Mutating a nanobody against a streptococcal DNA-binding protein

The target is a DNA-binding protein from Streptococcus, or possibly one domain of it.

Target sequence: MQRLEVYKNYQHLYDLRMAILLNLSTIYLYNQDRNMCKQICYTLLEDAKNKKSYDRLAICYVRIGICTDDSKLIQKGFSLLELTDETSMLAHLKKEVETYHQPKEI

The binder is a nanobody, starting from this sequence: QVQLQESGGGLVQAGGSLRLSCAVSGITVSKAISYWYRQAPGKQRELVAIIISADSTKYADSAKGRFTISRDNTKNTVYLQMDNLKPEDTAVYYCNAFDGEGDYWGQGTQVTVSS

Here is the predicted structure of the unmutated complex.
């Protein structure tokens, strides 16, 4: 692997780390380790804010909401994807909620 | 303690304009993501606009081209400029901010647009 610039390598390594963390948050969610999933999603949330990524914001809102039983935060994530017309991601996250979160308001 | 206080609502004729303000205390708006929602009678609350930064805003289709979300970091205040208002815009408008630690809501301000 050739490295031409320290600055560009830092950016690539940072972005790779964020991609790895996203995958790890998925794995922890599927294994029902809510604490680890939540902690990773807070790191991803800060990166999503800095990159202005509405898709990653929504993923983080939904997953943190699942992990903390916060249905308002889940709905915030859904509303964001509706506003940005991300229908495929919205459907995926709705299935995630159905699988890994209790049904709506008790 | 965190407070969000909306103001600037009222009665306006169709085609008119209003500017809503959301004064924020207890958190720094530049480090938060800010939202405007609205809720018409008998309807679910809906997201109208979001601001991450001056260069990153999004709007619901019903608001595009007519509404502008902005903020003034020195006043710690979020705004919603609403132009060319329609009777369908009649609702209670809510300011909301999320800073990673909390999800904070104002009490709302009524906007009524008459024909």
């Amino acid at each position: 692997m050739q490295r031409l610039e320290v600055y560009k390598n830092y950016q690539h390594l940072y972005d790779l780390r964020m991609a790895i963390l996203l995958n790890l948050s998925t794995i922890y969610l599927y294994n029902q380790d809510r604490n680890m999933c939540k902690q990773i999603c807070y790191t991803l949330l800060e990166d999503a804010k800095n990159k202005k990524s509405y898709d990653r914001l929504a993923i983080c809102y939904v997953r943190i909401g699942i992990c903390t039983d916060d249905s308002k935060l889940i709905q915030k994530g859904f509303s964001l994807l509706e506003l940005t017309d991300e229908t495929s991601m919205l459907a995926h996250l709705k299935k995630e909620v159905e699988t890994y979160h209790q049904p709506k308001e008790i | 303690q965190v407070q969000l206080q909306e103001s600037g609502g009222g009665l306006v004729q169709a085609g008119g304009s209003l500017r809503l303000s959301c004064a924020v205390s207890g958190i720094t708006v530049s480090k938060a993501i800010s939202y405007w929602y609205r809720q018409a009678p008998g309807k679910q609350r809906e997201l109208v606009a979001i601001i991450i930064s001056a260069d990153s805003t999004k709007y619901a289709d019903s608001a595009k081209g007519r509404f502008t979300i902005s903020r003034d970091n020195t006043k710690n205040t979020v705004y919603l400029q609403m132009d060319n208002l329609k009777p369908e815009d009649t609702a209670v408008y809510y300011c909301n901010a999320f800073d990673g630690e909390g999800d904070y809501w104002g009490q709302g301000t009524q906007v009524t647009v008459s024909s």

The site is mostly helical. It offers hydrophobic and aromatic side chains, including Leu45, Tyr54, Leu57, Tyr61, Leu73 and Leu83, alongside the positively charged Lys49, Lys52 and Lys76. All three of the nanobody's binding loops, CDR1, CDR2 and CDR3, reach this surface, as does its framework residue Leu47. Numbering is sequential along each chain and follows no antibody scheme.

Every structure and outcome here is a computer prediction, not a laboratory measurement. Each design is made from the best design so far and compared with it. Mutations are always in the binder.

1. Q: What do S53Q and K58W do in CDR2? Binder Ser53 grazes target Lys52, while binder Lys58 rests against target Tyr54 and Thr84. A: The design ranks far worse and is dropped. No reliable pose emerges, so the new contacts are unknown. A rigid tryptophan may fit poorly where a flexible lysine lay, but the glutamine could also be responsible.

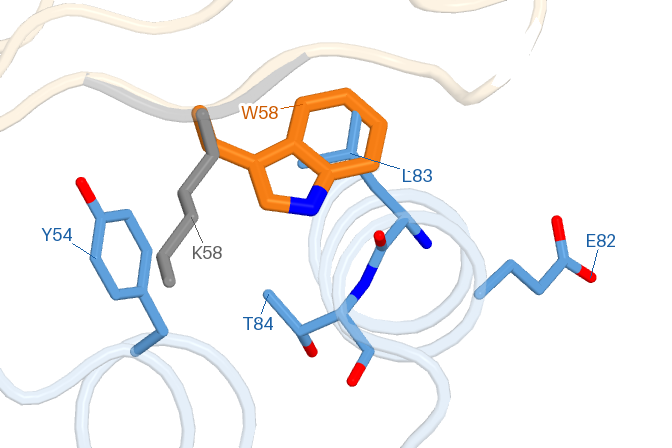
K58W, overlaid on the earlier design's pose near target Tyr54, Glu82, Leu83 and Thr84, with the old side chain gray, the new one orange and target residues blue. Each close-up shows one of several predicted models, with close polar atoms joined by dashes; the discussion ignores those that don't recur across predictions.

2. Q: How do S53D and K58S fare? They replace the same binder residues, one beside target Lys52 and the other against target Tyr54 and Thr84. A: The predicted loss is large, and the pose is uncertain. Neither a bulky nor a small replacement for Lys58 has helped, which may mean its long chain is useful, although Ser53 changes both times too.

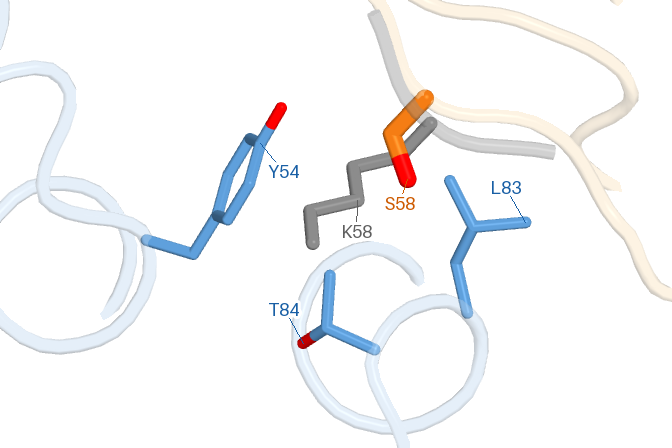
K58S with target Tyr54, Leu83 and Thr84.

3. Q: What about K31Y with S56L? Binder Lys31, in CDR1, makes a backbone hydrogen bond to target Lys49. Binder Ser56, in CDR2, touches target Lys52 and makes both backbone and side-chain hydrogen bonds with target Tyr54. A: The pair is expected to hurt badly, and the binder cannot be placed with confidence. Leucine has no hydroxyl to form serine's side-chain bond, a plausible cost, though the tyrosine may contribute.

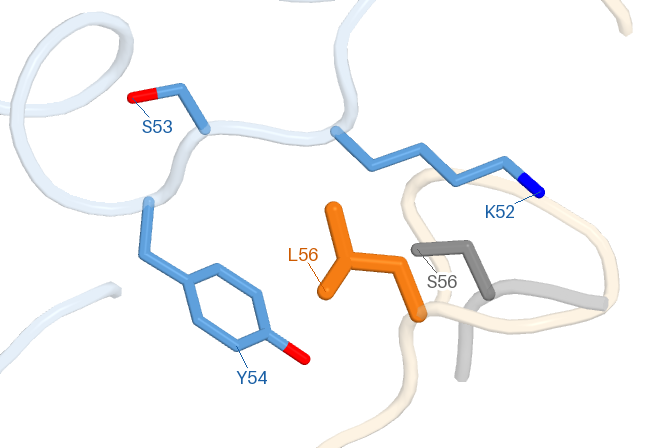
S56L with target Lys52, Ser53 and Tyr54.

4. Q: What follows from I50S and N96D? Binder Ile50, in CDR2, packs against target Tyr54 and Leu83, and binder Asn96, in CDR3, hydrogen-bonds to target Lys76. A: The modelled interaction gets weaker, so the starting design stays. Asp96 forms a salt bridge with Lys76, and binder Ser53 settles against target Lys52. Ser50 touches Tyr54 and makes a backbone hydrogen bond to it but loses Leu83, while binder Ser56 loses a hydrogen bond to Tyr54. These losses may outweigh the new charge pair.

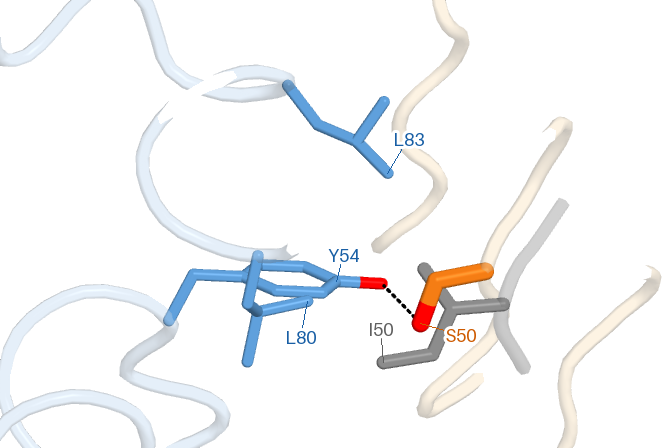
I50S with target Tyr54, Leu80 and Leu83.

5. Q: What do F98W and E101R do in CDR3? Binder Phe98 sits against target Leu45, Tyr61 and Leu73, and binder Glu101 has no lasting target contact. A: This is a predicted gain, and both mutations carry forward. Trp98 keeps all three partners and adds target Tyr42, which Arg101 just brushes. Binder Tyr35 also gains packing against target Tyr61, and binder Leu47 against target Leu80. The larger ring probably covers this hydrophobic patch more fully, though its effect cannot be separated from the charge reversal.

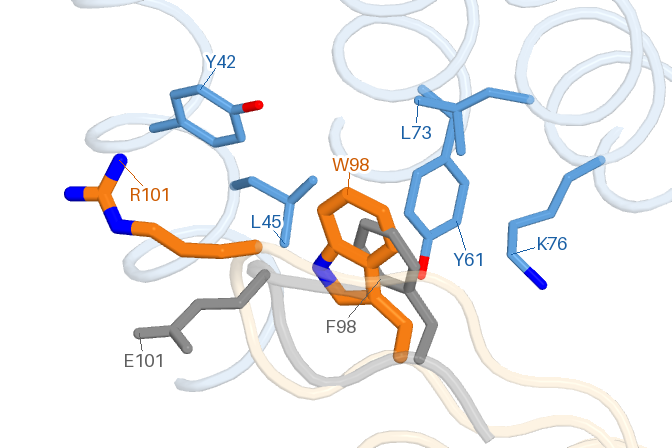
F98W and E101R with target Tyr42, Leu45, Tyr61, Leu73 and Lys76.

6. Q: How does the design respond to Y35T and T57A? Binder Tyr35, in CDR1, hydrogen-bonds to target Tyr61 and lies against it and Lys76. Binder Thr57, in CDR2, hardly reaches target Tyr54. A: It ranks better and becomes the best design so far. Thr35 only skims Tyr61, while Ala57 makes a backbone hydrogen bond to Tyr54. Binder Asp55 gains a salt bridge with target Lys52, and binder Tyr37 and Lys58 gain packing on target Lys76 and Thr84, respectively. Binder Leu47, Ile50 and Trp98 lose target Leu80, Tyr54 and Tyr42, respectively. Smaller side chains may let CDR2 settle differently, but this exchange of contacts gives no clear explanation.

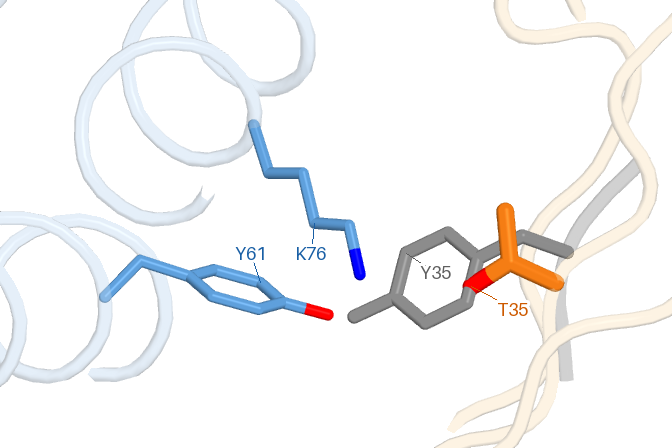
Y35T with target Tyr61 and Lys76.

7. Q: What happens with T35F and I50V? Binder Thr35 has only a light contact with target Tyr61, and binder Ile50 now rests on target Leu80. A: The design is predicted to bind more tightly, and both mutations are kept. Phe35 packs against target Tyr61, Lys76 and Leu80, and Val50 against Tyr54 and Leu80. Binder Leu47 regains Leu80, Trp98 regains target Tyr42, and Asp103 adds target Leu73. The new contacts of binder Tyr37, Asp55 and Ala57 disappear. The ring likely fills hydrophobic space that threonine left open, perhaps helped by the smaller valine.

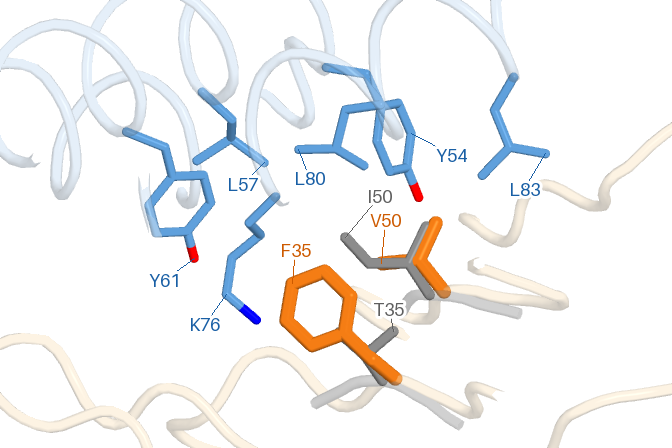
I50V and T35F with target Tyr54, Leu57, Tyr61, Lys76, Leu80 and Leu83.

8. Q: What is the effect of K31D and A54D? Binder Lys31 has its backbone hydrogen bond to target Lys49, while binder Ala54, in CDR2, makes no steady contact. A: A large predicted loss follows, so design 7 stays. Asp31 keeps the backbone bond without forming a salt bridge, Asp54 finds no partner, and binder Asp103 slips off target Leu73. So small a change in contacts does not explain the drop.

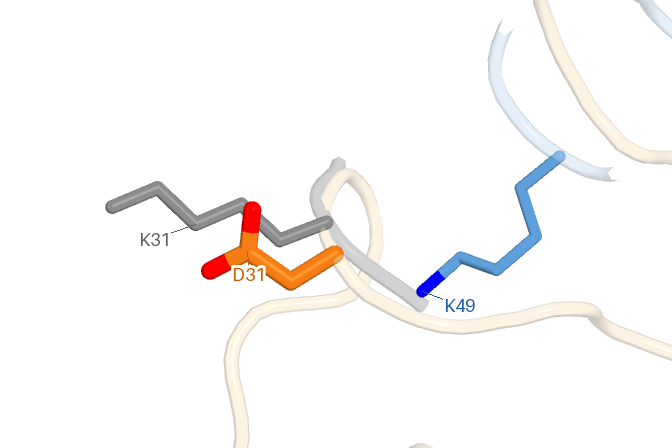
K31D with target Lys49.

9. Q: How do S56T and Y59R work out in CDR2? Binder Ser56 touches target Lys52 and hydrogen-bonds to target Tyr54, and binder Tyr59 grazes target Leu83. A: The modelled interaction gets much weaker. Thr56 packs against Lys52 and Tyr54 and keeps the backbone bond but loses the side-chain one. Arg59 still only grazes Leu83. Binder Leu47, Trp98 and Asp103 lose target Leu80, Tyr42 and Leu73, respectively. Threonine's extra methyl group may nudge the binder out of place, though the arginine could too.

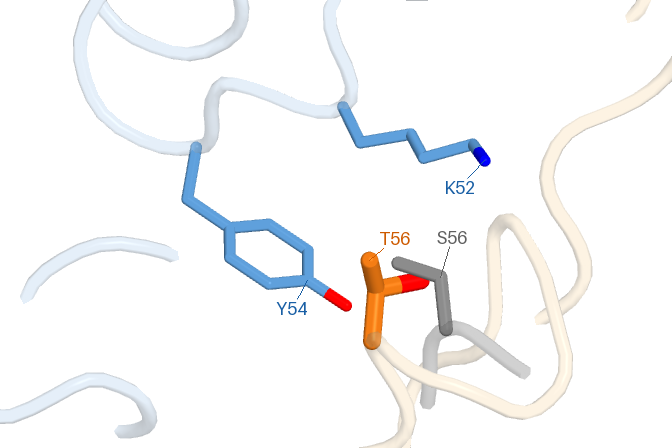
S56T with target Lys52 and Tyr54.

10. Q: What about F35Q with S56N? Binder Phe35 lies against target Tyr61, Lys76 and Leu80, and binder Ser56 meets target Lys52 and Tyr54. A: This design ranks far worse. Asn56 preserves serine's contacts, hydrogen bonds included, and adds packing on Tyr54. Gln35 trades the ring's packing for a hydrogen bond to Tyr61. Binder Trp98 shifts from target Tyr42 toward Cys60 and Ile64, and binder Asp103 loses target Leu73. Lost packing at position 35 seems the likelier cause, although neither mutation is tested alone.

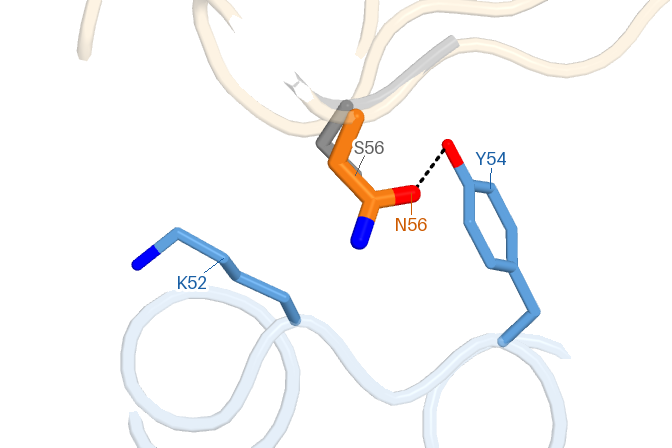
S56N with target Lys52 and Tyr54.

11. Q: What do K58W and W98L do together? Binder Lys58 leans on target Tyr54, and binder Trp98 spans target Tyr42, Leu45, Tyr61 and Leu73. A: They are expected to hurt greatly, and no trustworthy pose is found. Leucine is hydrophobic but may be too small for this patch. K58W also features in the loss in design 1, so the cause remains open.

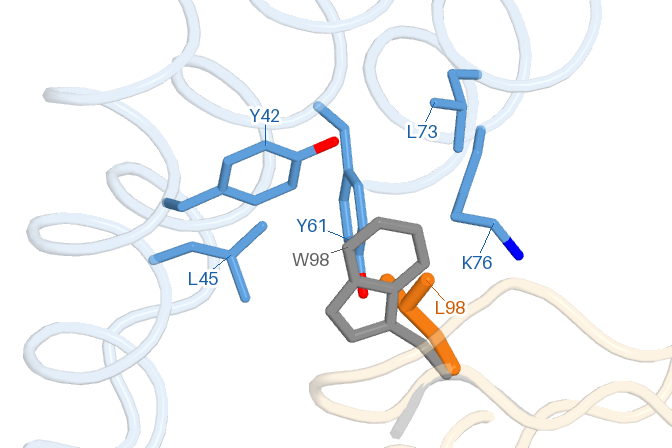
W98L, overlaid on the earlier design's pose, with target Tyr42, Leu45, Tyr61, Leu73 and Lys76.

12. Q: How do V50W and W98K fare? Binder Val50 packs against target Tyr54 and Leu80, and binder Trp98 covers the patch around target Leu45 and Tyr61. A: Predicted binding is much weaker, with no dependable pose. Tryptophan may crowd the space that valine fits, and lysine would bring a positive charge to a hydrophobic surface near target Lys76. Either could be enough.

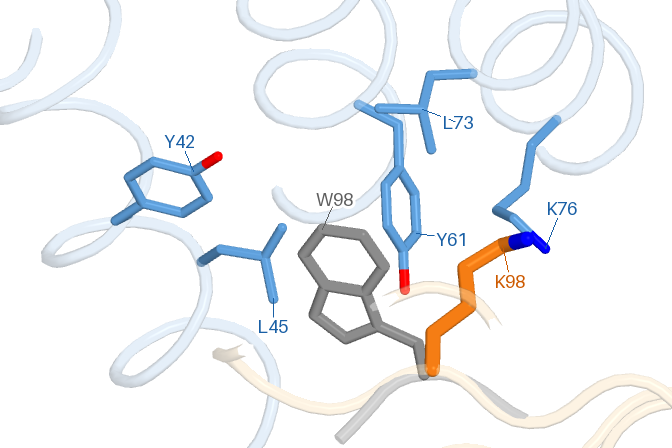
W98K, overlaid on the earlier design's pose, with target Tyr42, Leu45, Tyr61, Leu73 and Lys76.

13. Q: What comes of F35A and S56R? Binder Phe35 contacts target Tyr61, Lys76 and Leu80, and binder Ser56 sits by target Lys52 and Tyr54. A: The result is a large predicted loss with an unresolved pose. Alanine gives up the ring, but the small threonine is tolerated there in design 6. That casts suspicion on the long, positive arginine next to Lys52.

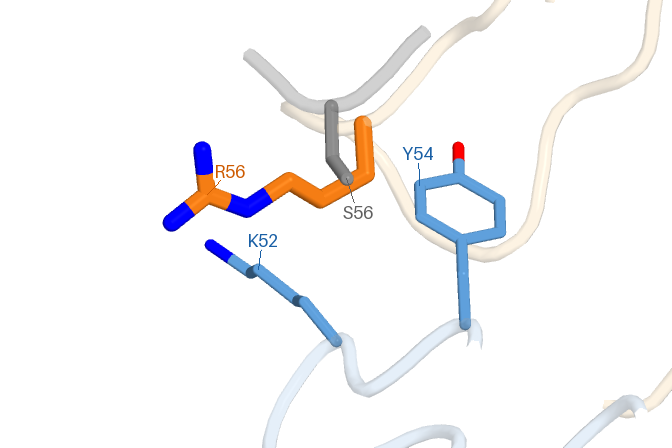
S56R with target Lys52 and Tyr54.

14. Q: What if the same positions take F35D and S56Y? Again, binder Phe35 packs around target Tyr61, and binder Ser56 hydrogen-bonds to target Tyr54. A: The design ranks far worse and has no convincing pose. Aspartate could in principle pair with target Lys76, but burying it near target Leu80 may be costly. Tyrosine may also be too bulky for serine's place.

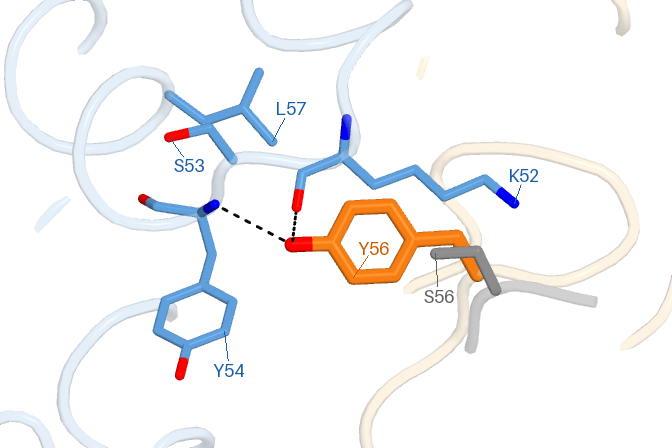
S56Y with target Lys52, Ser53, Tyr54 and Leu57.

15. Q: What do K31R and I33F do in CDR1? Binder Lys31 makes its backbone bond to target Lys49, and binder Ile33 nestles against target Lys49 and Leu57. A: The modelled interaction weakens sharply, and the binder's placement becomes uncertain. Arginine preserves the charge, so crowding by phenylalanine is a reasonable guess. However, every design that changes Lys31 also ranks far worse.

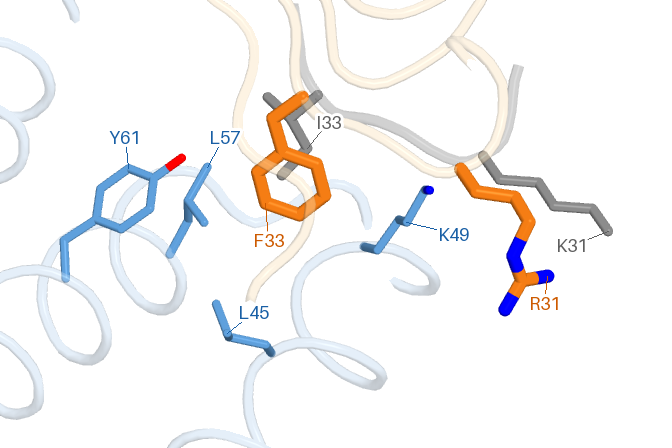
I33F and K31R with target Leu45, Lys49, Leu57 and Tyr61.

16. Q: What is the effect of S53I and R101K? Binder Ser53 lightly touches target Lys52, and binder Arg101 now has no steady contact. A: The predicted loss is large, and no reliable pose emerges. The old contacts are too sparse to explain it. All three designs that replace Ser53 fare badly, so it may help shape CDR2, though it never changes alone.

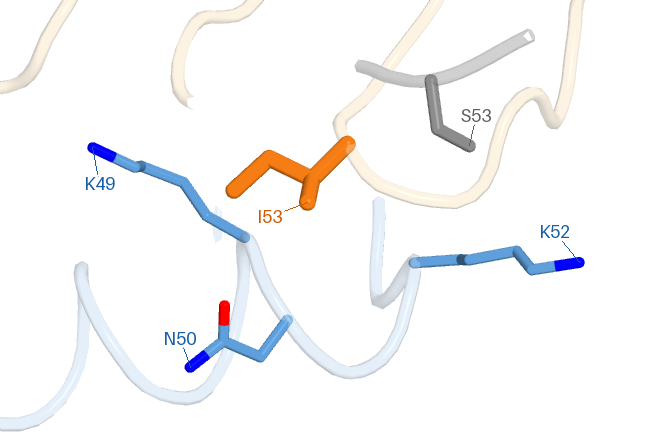
S53I with target Lys49, Asn50 and Lys52.

The best design overall is design 7, which differs from the start by Y35F, I50V, T57A, F98W and E101R. It ranks far better than the starting design, and its interface is predicted with confidence.

Its sequence is: QVQLQESGGGLVQAGGSLRLSCAVSGITVSKAISFWYRQAPGKQRELVAVIISADSAKYADSAKGRFTISRDNTKNTVYLQMDNLKPEDTAVYYCNAWDGRGDYWGQGTQVTVSS

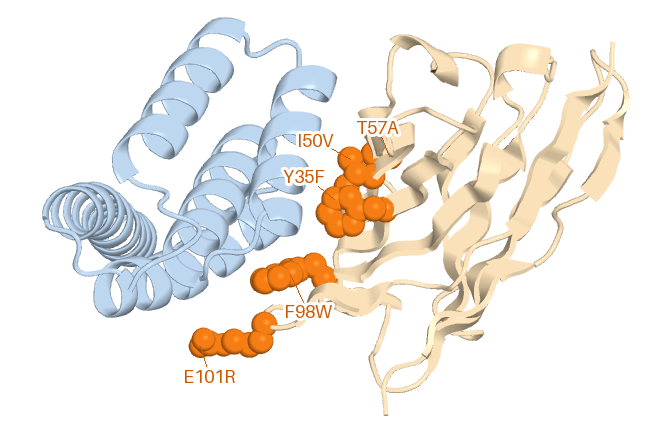
The whole final complex, with the target pale blue, the binder pale orange and side chains that differ from the start as orange spheres.

What does this target want from a binder? The predictions favor close hydrophobic packing with a few well-placed polar contacts, though every design changes two residues, so preferences at single positions are inferred. They favor tryptophan at binder position 98, over target Tyr42, Leu45, Tyr61 and Leu73, and phenylalanine at 35, against target Tyr61, Lys76 and Leu80. Aliphatic side chains carry much of the rest: binder Val50 on target Tyr54 and Leu80, Leu47 on target Ser79, Leu80 and Leu83, and Ile33 and Ile52 around target Lys49 and Leu57.

Among polar residues, the predictions favor keeping binder Ser56 and Lys58 against target Tyr54, and binder Asn96 and Asp103 for their hydrogen bond and salt bridge to target Lys76. Binder Lys31 and Ser53 also appear best left alone. The changes to avoid are larger side chains at 33, 50 or 56, serine at 50, charged residues at 35 or 98, and trading hydrophobic packing for an extra hydrogen bond or salt bridge.